# Designing a minibinder for a bacterial dinitrogenase iron-molybdenum cofactor biosynthesis domain-containing protein

Target sequence: MKVAIPRFAEDVAPCFEHSATIAIFTIKGGRLVDQVDFTVQSREELDRVRLLRDQGVDTLICGGVQDVFEDLLRAAGINVVSWVSGNIADLLERFINGELVPGTGRLGKKTNGASSFDT

Starting binder sequence: MKITFEDRPEFGIVAAMLELDDGEKVMAVYNYETKEIERFVYDGFGQFENVILEELLENFSEEQREIIEEFFKLIEEHI

Co-folded model of the target and the binder:
């Protein structure tokens, strides 16, 4: 099983689309057996999705991700655990143990003028 | 508490991460073109596009609000 995590140092990056590095972990028998880091400098939005597909990634664990990319990843058969934060090793351990869930309480896009200016 | 920045000039953004004493992370992405924070992640909550500080803070405890306000101040000093 292969798990991808966009990196910011030793933590999950805040943004899948713009992360400099994506780490791909190979897990066998509930154990981490390999890690390969890919540096992504391309401005093309789909290059990260293609990378995950080409590497045979089963699950993406990430921070922020736009709905369009989440949809593309799921259409490619990649499970997405989004809007999480923290240390990569801790997140990966929680995932292996079946304890990692996506973040909740997303605020989404805000219509700036409507609520704030009316009150 | 430590703050780290990663500039991505090819995307016109900077990623910021504040490490709290308990190891928890507060994360944001600032966009130099729009002059707005376009991503924020803390305590399992996130917001993308048009992050408005006053509205964001409504979702957090008073202690967490102080942390977030300091984080935004440090980001502003960096840019």
């Amino acid at each position: 099983m292969k798990v991808a995590i966009p990196r910011f140092a030793e933590d999950v990056a805040p943004c899948f689309e713009h992360s400099a590095t994506i780490a791909i972990f190979t897990i066998k028998g509930g154990r981490l057996v390999d890690q390969v880091d890919f540096t992504v400098q391309s401005r093309e939005e789909l290059d990260r999705v293609r990378l995950l597909r080409d590497q045979g990634v089963d699950t993406l664990i990430c921070g922020g991700v736009q709905d369009v990319f989440e949809d593309l990843l799921r259409a490619a058969g990649i499970n997405v655990v989004s809007w999480v934060s923290g240390n990569i090793a801790d997140l990966l351990e929680r995932f292996i143990n079946g304890e990692l869930v996506p973040g909740t309480g997303r605020l989404g896009k805000k219509t700036n003028g409507a609520s704030s200016f009316d009150t | 508490m430590k703050i780290t920045f990663e500039d991505r000039p090819e995307f016109g953004i900077v990623a910021a991460m504040l490490e709290l004493d308990d190891g928890e992370k507060v994360m944001a992405v600032y966009n130099y073109e729009t002059k707005e924070i376009e991503r924020f992640v803390y305590d399992g909550f996130g917001q993308f596009e048009n992050v408005i500080l006053e509205e964001l803070l409504e979702n957090f405890s008073e202690e967490q609000r102080e942390i977030i306000e300091e984080f935004f101040k440090l980001i502003e000093e960096h840019i």

None of these binders has been made or assayed, and all structures and binding effects are computed predictions.

## 1. Positions 10, 45, 48 and 49

In the model, giving the binder aspartate in place of Glu10, serine in place of Phe45, glutamate in place of Phe48 and leucine in place of Glu49 appears to compromise binding. No reliable binding geometry emerges. Glu10 only grazes the target in the parent sequence and the others make no consistent contact, so the contacts do not explain the loss.

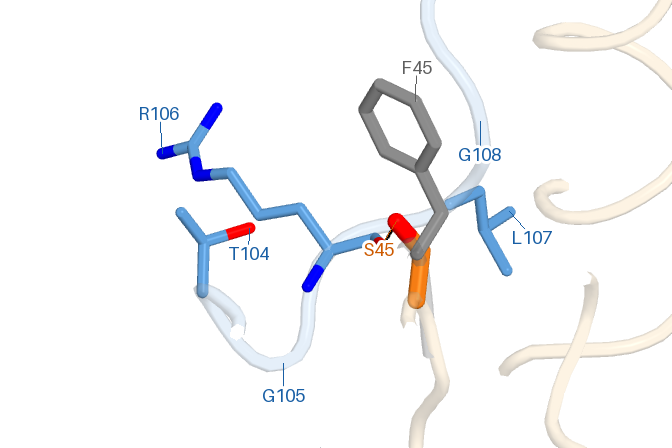
Serine in place of binder Phe45 near target Thr104 to Gly108, with the old side chain gray, the new one orange and target residues blue. The close-ups each come from a single predicted structure, whose polar contacts are dashed; a bond that most other predictions lack is treated as absent in the text.

## 2. Positions 17 and 46

One would expect a variant with arginine in place of Met17 and tyrosine in place of Gly46 to bind about as tightly as the parent sequence. Arg17 forms salt bridges with target Glu10 and Asp11. Where glycine offered almost nothing, Tyr46 lies against target Gly63, Trp83, Val84 and Ser85. The binder also shifts, and the added contacts bring no net predicted benefit. Neither substitution is kept.

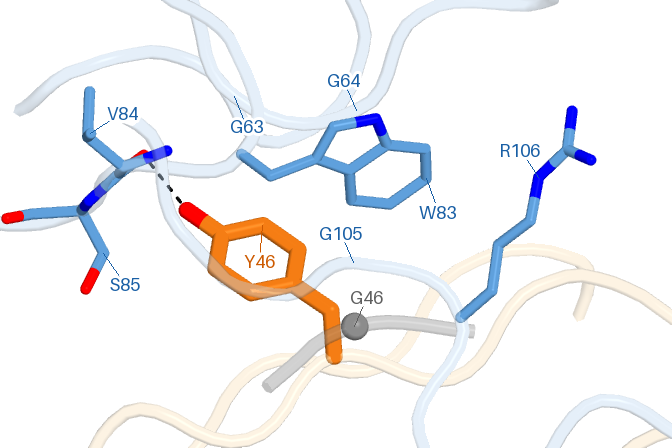
Tyrosine in place of binder Gly46, with target Gly63, Trp83, Val84 and Ser85.

## 3. Positions 46 and 48

Introduce tyrosine in place of Gly46 and serine in place of Phe48, and the prediction is an improvement in binding. The binder repositions, with Tyr46, on its fifth strand, meeting target Gly63, Trp83 and Val84 and hydrogen-bonding to the Val84 backbone. Loop position 48 makes no lasting contact before or after. The ring plausibly fills space that glycine leaves empty, although neither substitution is isolated here. Both enter the parent sequence.

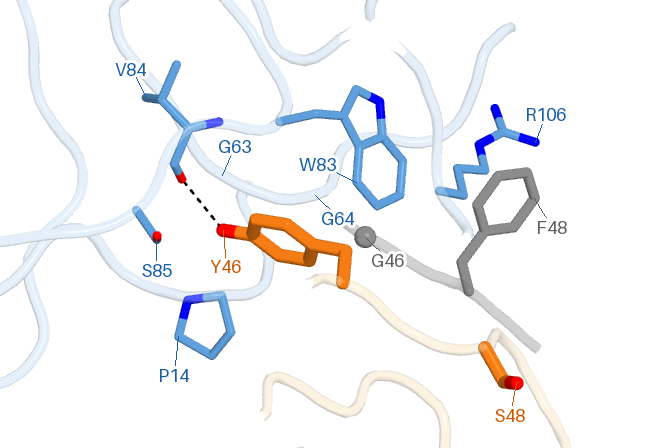
Tyrosine in place of binder Gly46 and serine in place of Phe48, with target Gly63, Trp83 and Val84.

## 4. Position 39

The predicted effect of glutamate in place of Arg39 is a large loss of binding. From the binder's fourth strand, arginine contacts target Pro14, Cys15, Gly64 and Trp83; with glutamate, the complex cannot be modelled with confidence. The shorter side chain probably covers less of this pocket and may repel nearby target Glu17. Arg39 stays.

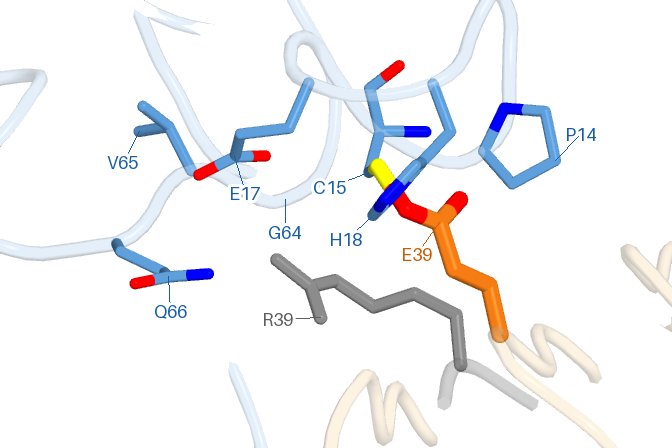
Glutamate in place of binder Arg39, with target Pro14, Cys15, Glu17 and Gly64.

## 5. Positions 27, 39, 46 and 49

By calculation, leucine in place of Met27, histidine in place of Arg39, phenylalanine in place of Tyr46 and tyrosine in place of Glu49 appear to compromise binding severely. No dependable complex results. The variant alters the binder's Met27 contact with target Pro14, and removes both the Arg39 side chain and the Tyr46 hydroxyl. The previous variant makes position 39 a suspect, but the effects cannot be separated.

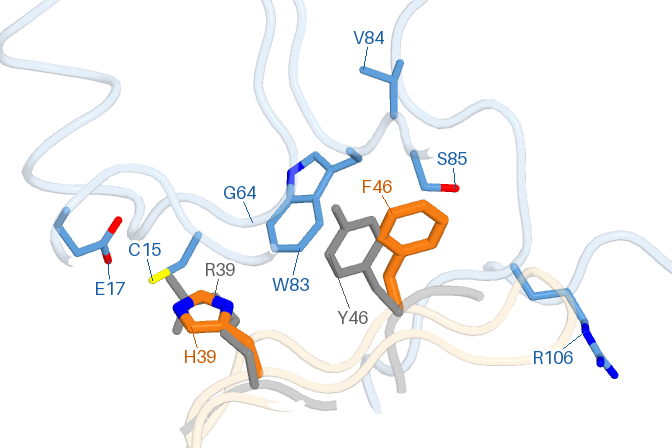
Phenylalanine in place of binder Tyr46 and histidine in place of Arg39, with target Cys15, Glu17, Trp83 and Val84.

## 6. Positions 6, 8, 10 and 38

With arginine in place of Glu6, valine in place of Arg8, tyrosine in place of Glu10 and glutamine in place of Glu38, one would expect weaker binding than in the parent sequence. Arg6 adds a hydrogen bond to target Thr21, Tyr10 engages target Val40 to Arg43, and Gln38 retains the bond to target His18. Val8, however, cannot reproduce arginine's hydrogen bond to the target's Val40 backbone, and binder Arg39 leaves target Gly64. These losses may outweigh the additions, and the variant is set aside.

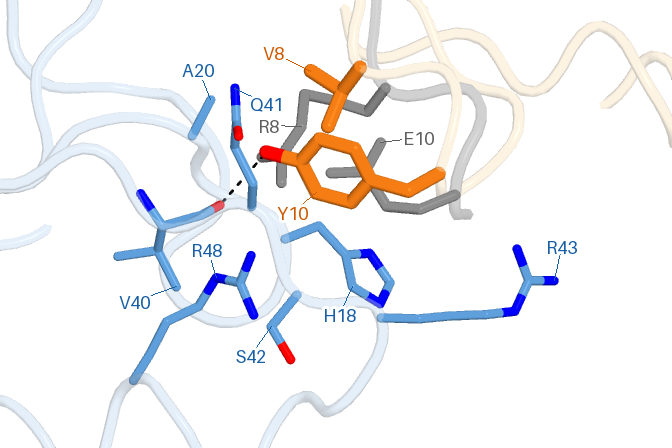
Tyrosine in place of binder Glu10 and valine in place of Arg8, with target Ala20 and Val40 to Arg43.

## 7. Position 44

Put asparagine in place of Gly44, and the computed result is a decline in binding. This loop residue merely trades a glancing contact with target Ser85 for one with Lys110. Elsewhere, binder Glu38, Arg39 and Tyr46 lose contacts with target His18, Gly64 and Gly63, respectively. Glycine may permit a turn that positions the neighboring strands, and it is retained.

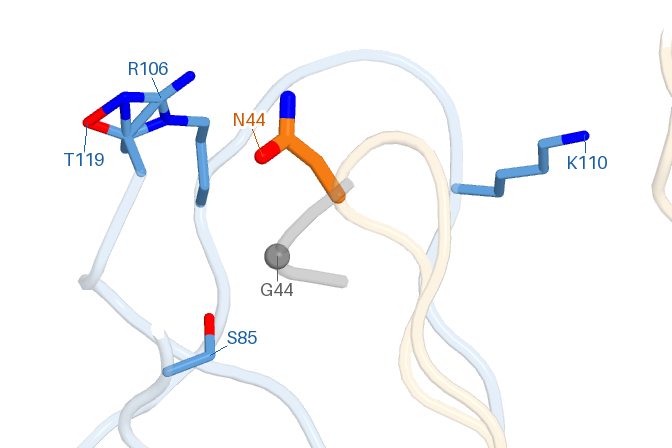
Asparagine in place of binder Gly44, with target Ser85 and Lys110.

## 8. Position 46

For threonine in place of Tyr46, the binding prediction is a loss. Threonine still reaches target Trp83 but gives up Gly63 and Val84, including the Val84 hydrogen bond. Binder Arg39 also slips from target Pro14 and Cys15. A small hydroxyl-bearing side chain seems unable to span this surface, so tyrosine remains.

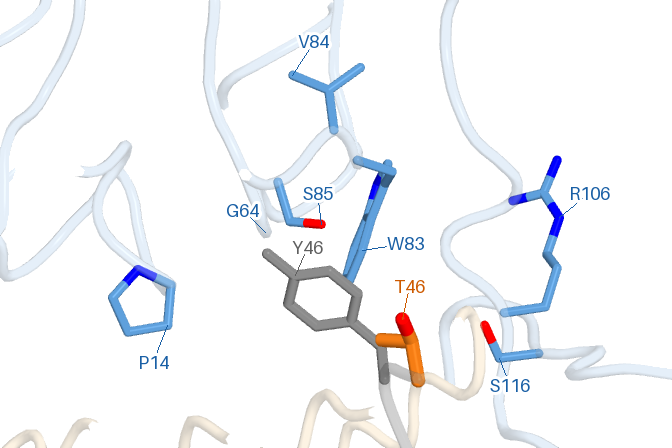
Threonine in place of binder Tyr46, with target Pro14, Trp83 and Val84.

## 9. Positions 6 and 8

As modelled, methionine in place of Glu6 and tyrosine in place of Arg8 appear to weaken binding sharply. The binder's placement becomes uncertain. In the parent sequence these first-strand residues cover target Phe8 and Ala20, and Arg8 bonds to the target's Val40 backbone. A rigid ring may be a poor replacement for flexible arginine, though methionine could also contribute.

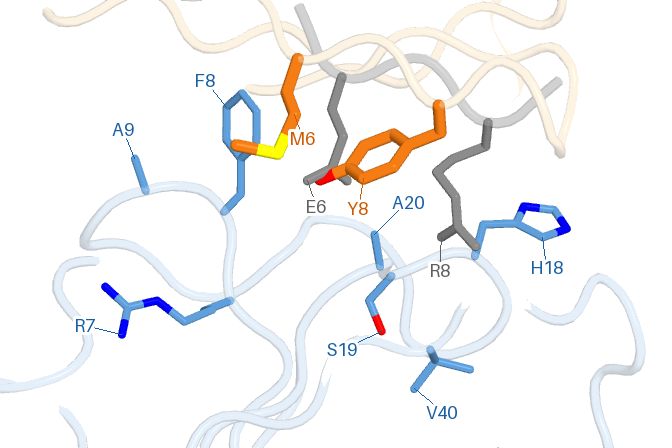
Tyrosine in place of binder Arg8 and methionine in place of Glu6, with target Phe8, Ala20 and Val40.

## 10. Position 13

One would expect methionine in place of Ile13 to make the binder hold the target more tightly. Both side chains, on the second strand, rest against target His18. Unbranched methionine may fit the imidazole ring more comfortably, but the contacts offer no clear explanation, and some are even lost elsewhere. Met13 joins the parent sequence.

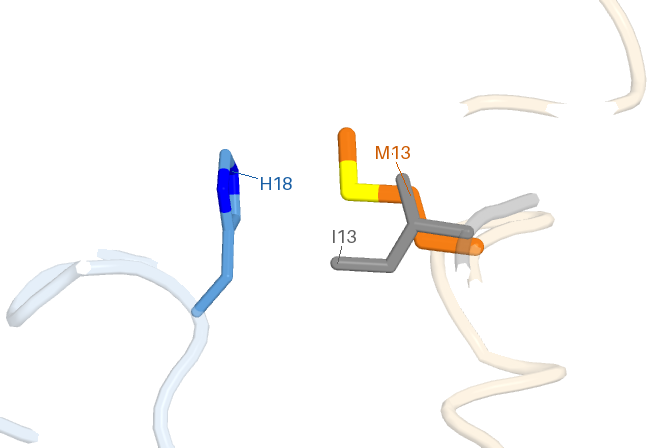
Methionine in place of binder Ile13, with target His18.

## 11. Position 8

Introduce glutamate in place of Arg8, and predicted binding declines. In the current parent sequence, arginine hydrogen-bonds to the backbone of target His18, Ser19 and Val40, whereas glutamate only brushes target Ala20. Reversing the charge might seem attractive because target Arg48 is close. A carboxylate cannot donate hydrogen bonds to backbone carbonyls, however, and those bonds apparently matter more than the repulsion. Arg8 stays.

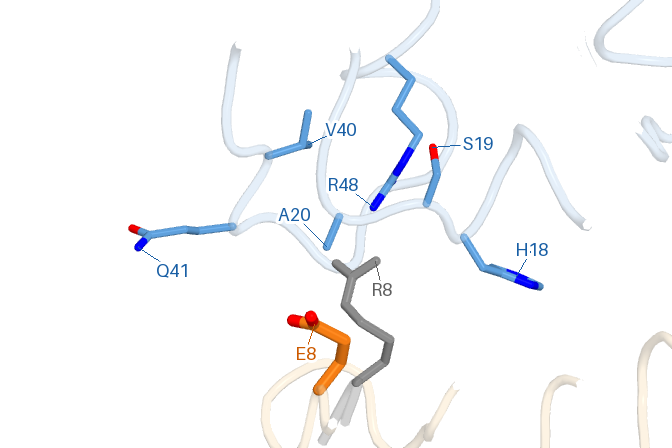
Glutamate in place of binder Arg8, with target His18, Ser19, Ala20, Val40 and Arg48.

## 12. Positions 10 and 13

The forecast for asparagine in place of Glu10 and threonine in place of Met13 is a large loss of binding. The model finds no convincing arrangement. Binder Glu10 lies against target Gln41 and Arg43, and Met13 against target His18. Both replacements are shorter and may fall short of these partners.

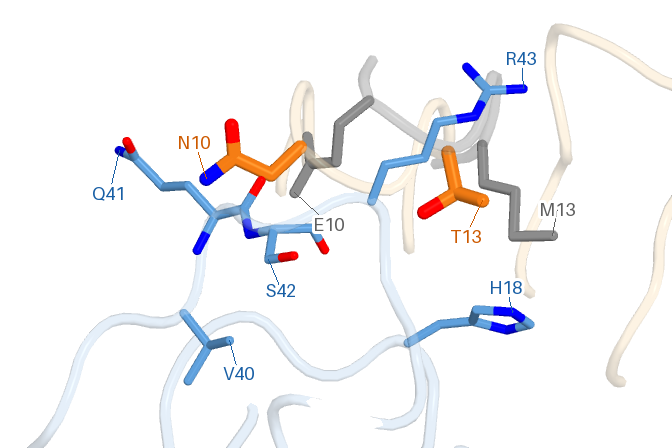
Asparagine in place of binder Glu10 and threonine in place of Met13, laid onto the parent's pose beside target His18, Gln41 and Arg43.

## 13. Positions 8, 13, 45 and 46

In the calculations, tyrosine in place of Arg8, leucine in place of Met13, asparagine in place of Phe45 and glycine in place of Tyr46 appear to compromise binding heavily. The variant has no well-defined position on the target. It removes the binder's Arg8 and Tyr46, each already sensitive to single substitutions, along with the Phe45 ring that now meets target Lys109 and Lys110. No one change can be blamed.

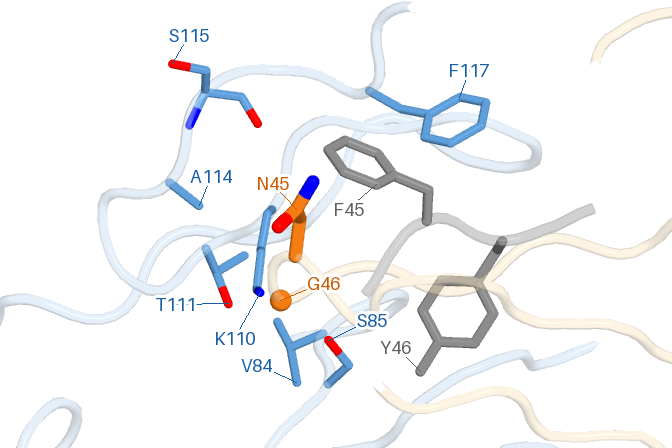
Glycine in place of binder Tyr46 and asparagine in place of Phe45, laid onto the parent's pose beside target Val84, Ser85 and Lys110.

## 14. Positions 5 and 64

A variant with valine in place of Phe5 and tyrosine in place of Gln64 would be expected to bind more weakly than the parent sequence. Binder position 5 only skims target Phe8 in either form, and helical position 64 has no persistent target contact. The interface does not account for the result; a disturbance of the binder's own fold is possible. Neither change is retained.

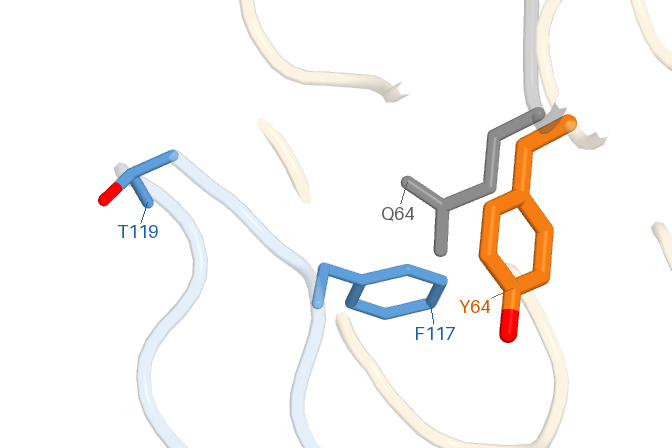
Tyrosine in place of binder Gln64, with target Phe117 and Thr119.

## 15. Positions 6, 16, 39 and 43

Combine arginine in place of Glu6, threonine in place of Ala16, tyrosine in place of Arg39 and valine in place of Asp43, and the model gives a steep decline in binding. No trustworthy complex forms. Binder Arg39 in the parent sequence now makes a salt bridge with target Glu17, which tyrosine cannot supply. This is a likely cause, though not an isolated one.

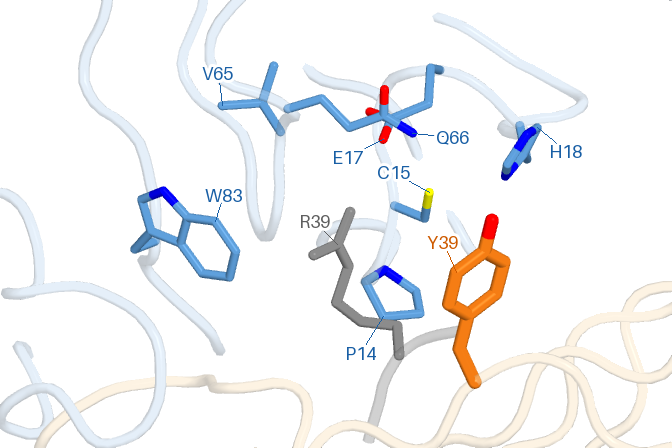
Tyrosine in place of binder Arg39, laid onto the parent's pose beside target Pro14, Glu17 and Trp83.

## 16. Positions 8, 11, 39 and 60

For glycine in place of Arg8, arginine in place of Phe11, isoleucine in place of Arg39 and leucine in place of Phe60, the predicted verdict is a large loss. The binding mode is unresolved. Both anchoring arginines are gone, and a positive charge replaces the binder ring that lies against target His18, Arg43, Glu45 and Arg48. Any of these changes could be costly.

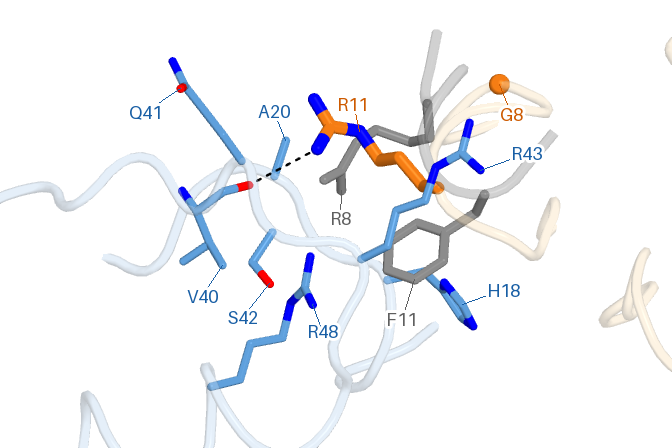
Arginine in place of binder Phe11 and glycine in place of Arg8, with target His18, Val40, Arg43 and Arg48.

## 17. Position 39

According to the model, isoleucine in place of Arg39 appears to compromise binding severely, even alone. Again the binder cannot be placed reliably. Isoleucine offers hydrophobic surface, but neither the salt bridge to target Glu17 nor a side-chain hydrogen bond to the target's Pro14 backbone. Taken with the glutamate variant, this suggests a need for length and positive charge together.

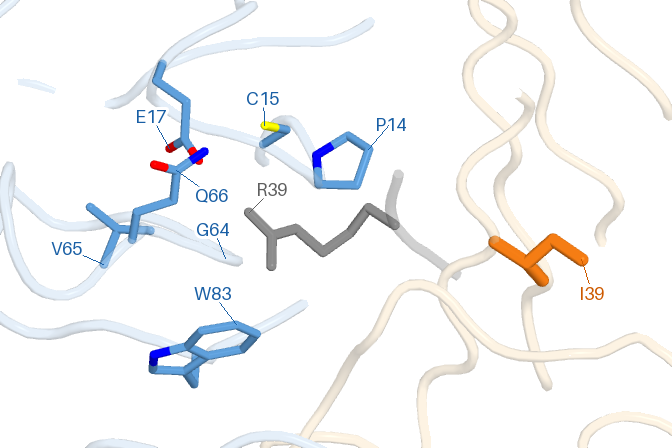
Isoleucine in place of binder Arg39, laid onto the parent's pose beside target Pro14, Glu17, Gly64 and Trp83.

## 18. Position 46

With leucine in place of Tyr46, one would expect weaker binding than in the parent sequence. Like threonine, leucine keeps target Trp83 but loses Gly63 and Val84. Neither a hydroxyl nor hydrophobic bulk alone seems sufficient, which suggests that tyrosine's long ring and polar tip work together. Tyr46 stays.

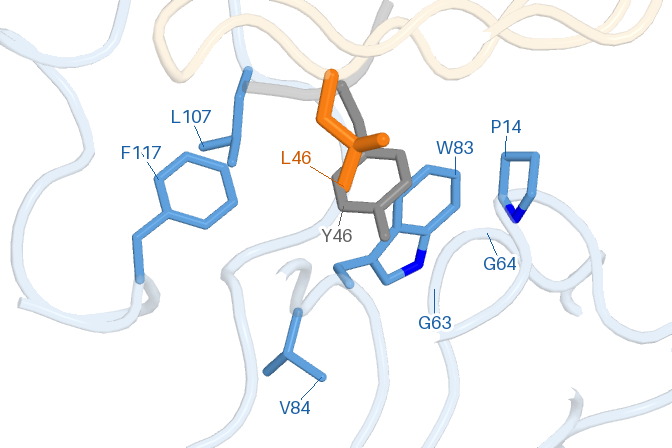
Leucine in place of binder Tyr46, with target Gly63, Trp83 and Val84.

## 19. Positions 4, 17, 47 and 49

Introduce isoleucine in place of Thr4, arginine in place of Met17, tyrosine in place of Gln47 and arginine in place of Glu49, and predicted binding improves. Ile4 presents a more hydrophobic surface to target Phe8. Arg17 keeps its contact with that ring and adds salt bridges to target Glu10 and Asp11. Arg49 reaches target Gln66, while Tyr47 gives up a backbone bond to target Arg106 and only grazes Gly108. Binder Tyr46 extends to target Pro14 and Gly64, although Arg39 loses its salt bridge. Better charge matching may help, but Arg17 also appeared in the neutral second variant, and no substitution is isolated. All four are kept.

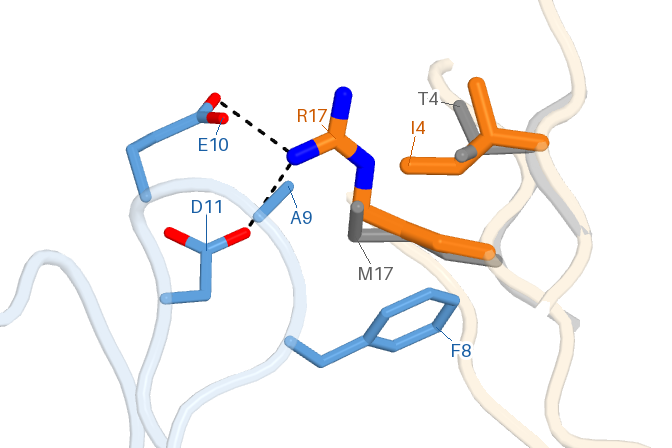
Arginine in place of binder Met17 and isoleucine in place of Thr4, with target Phe8, Glu10 and Asp11.

## The resulting design

The last variant is the best overall, with a confidently modelled interface and much stronger predicted binding than the starting design. It carries Ile4, Met13, Arg17, Tyr46, Tyr47, Ser48 and Arg49.

Final binder sequence: MKIIFEDRPEFGMVAARLELDDGEKVMAVYNYETKEIERFVYDGFYYSRNVILEELLENFSEEQREIIEEFFKLIEEHI

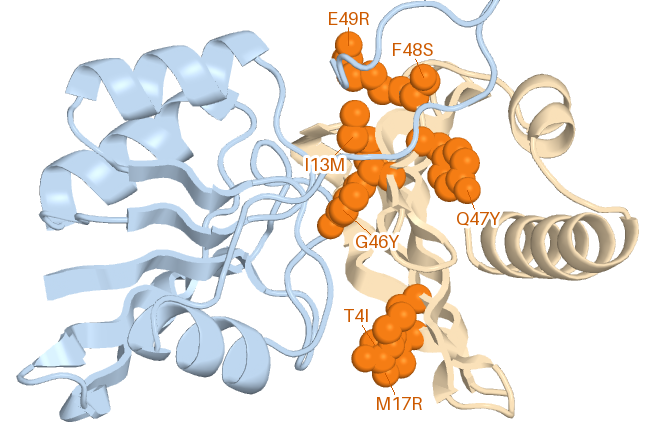
The final complex, with the target pale blue, the binder pale orange and side chains that differ from the start as orange spheres.

## What the predictions favor

The predictions favor three anchors on the binder. Position 39 calls for arginine, long and positively charged, against target Pro14, Cys15, Gly64 and Trp83. Position 46 calls for tyrosine, covering the target's Trp83 region and bonding to the Val84 backbone. Position 8 calls for arginine as a hydrogen-bond donor to the backbone of target His18, Ser19 and Val40.

Around these, the models prefer methionine to isoleucine at binder position 13, against target His18, and glycine to asparagine at position 44. Less directly supported are the binder's hydrophobic Ile4 beside target Phe8, aromatic Phe11 beside target His18 and Arg43, and basic Arg17 and Lys25 facing target Glu10 and Asp11.

The changes to avoid, on these predictions, are replacing Arg39, shrinking Tyr46, and sacrificing the backbone hydrogen bonds of Arg8 to relieve a nearby like charge.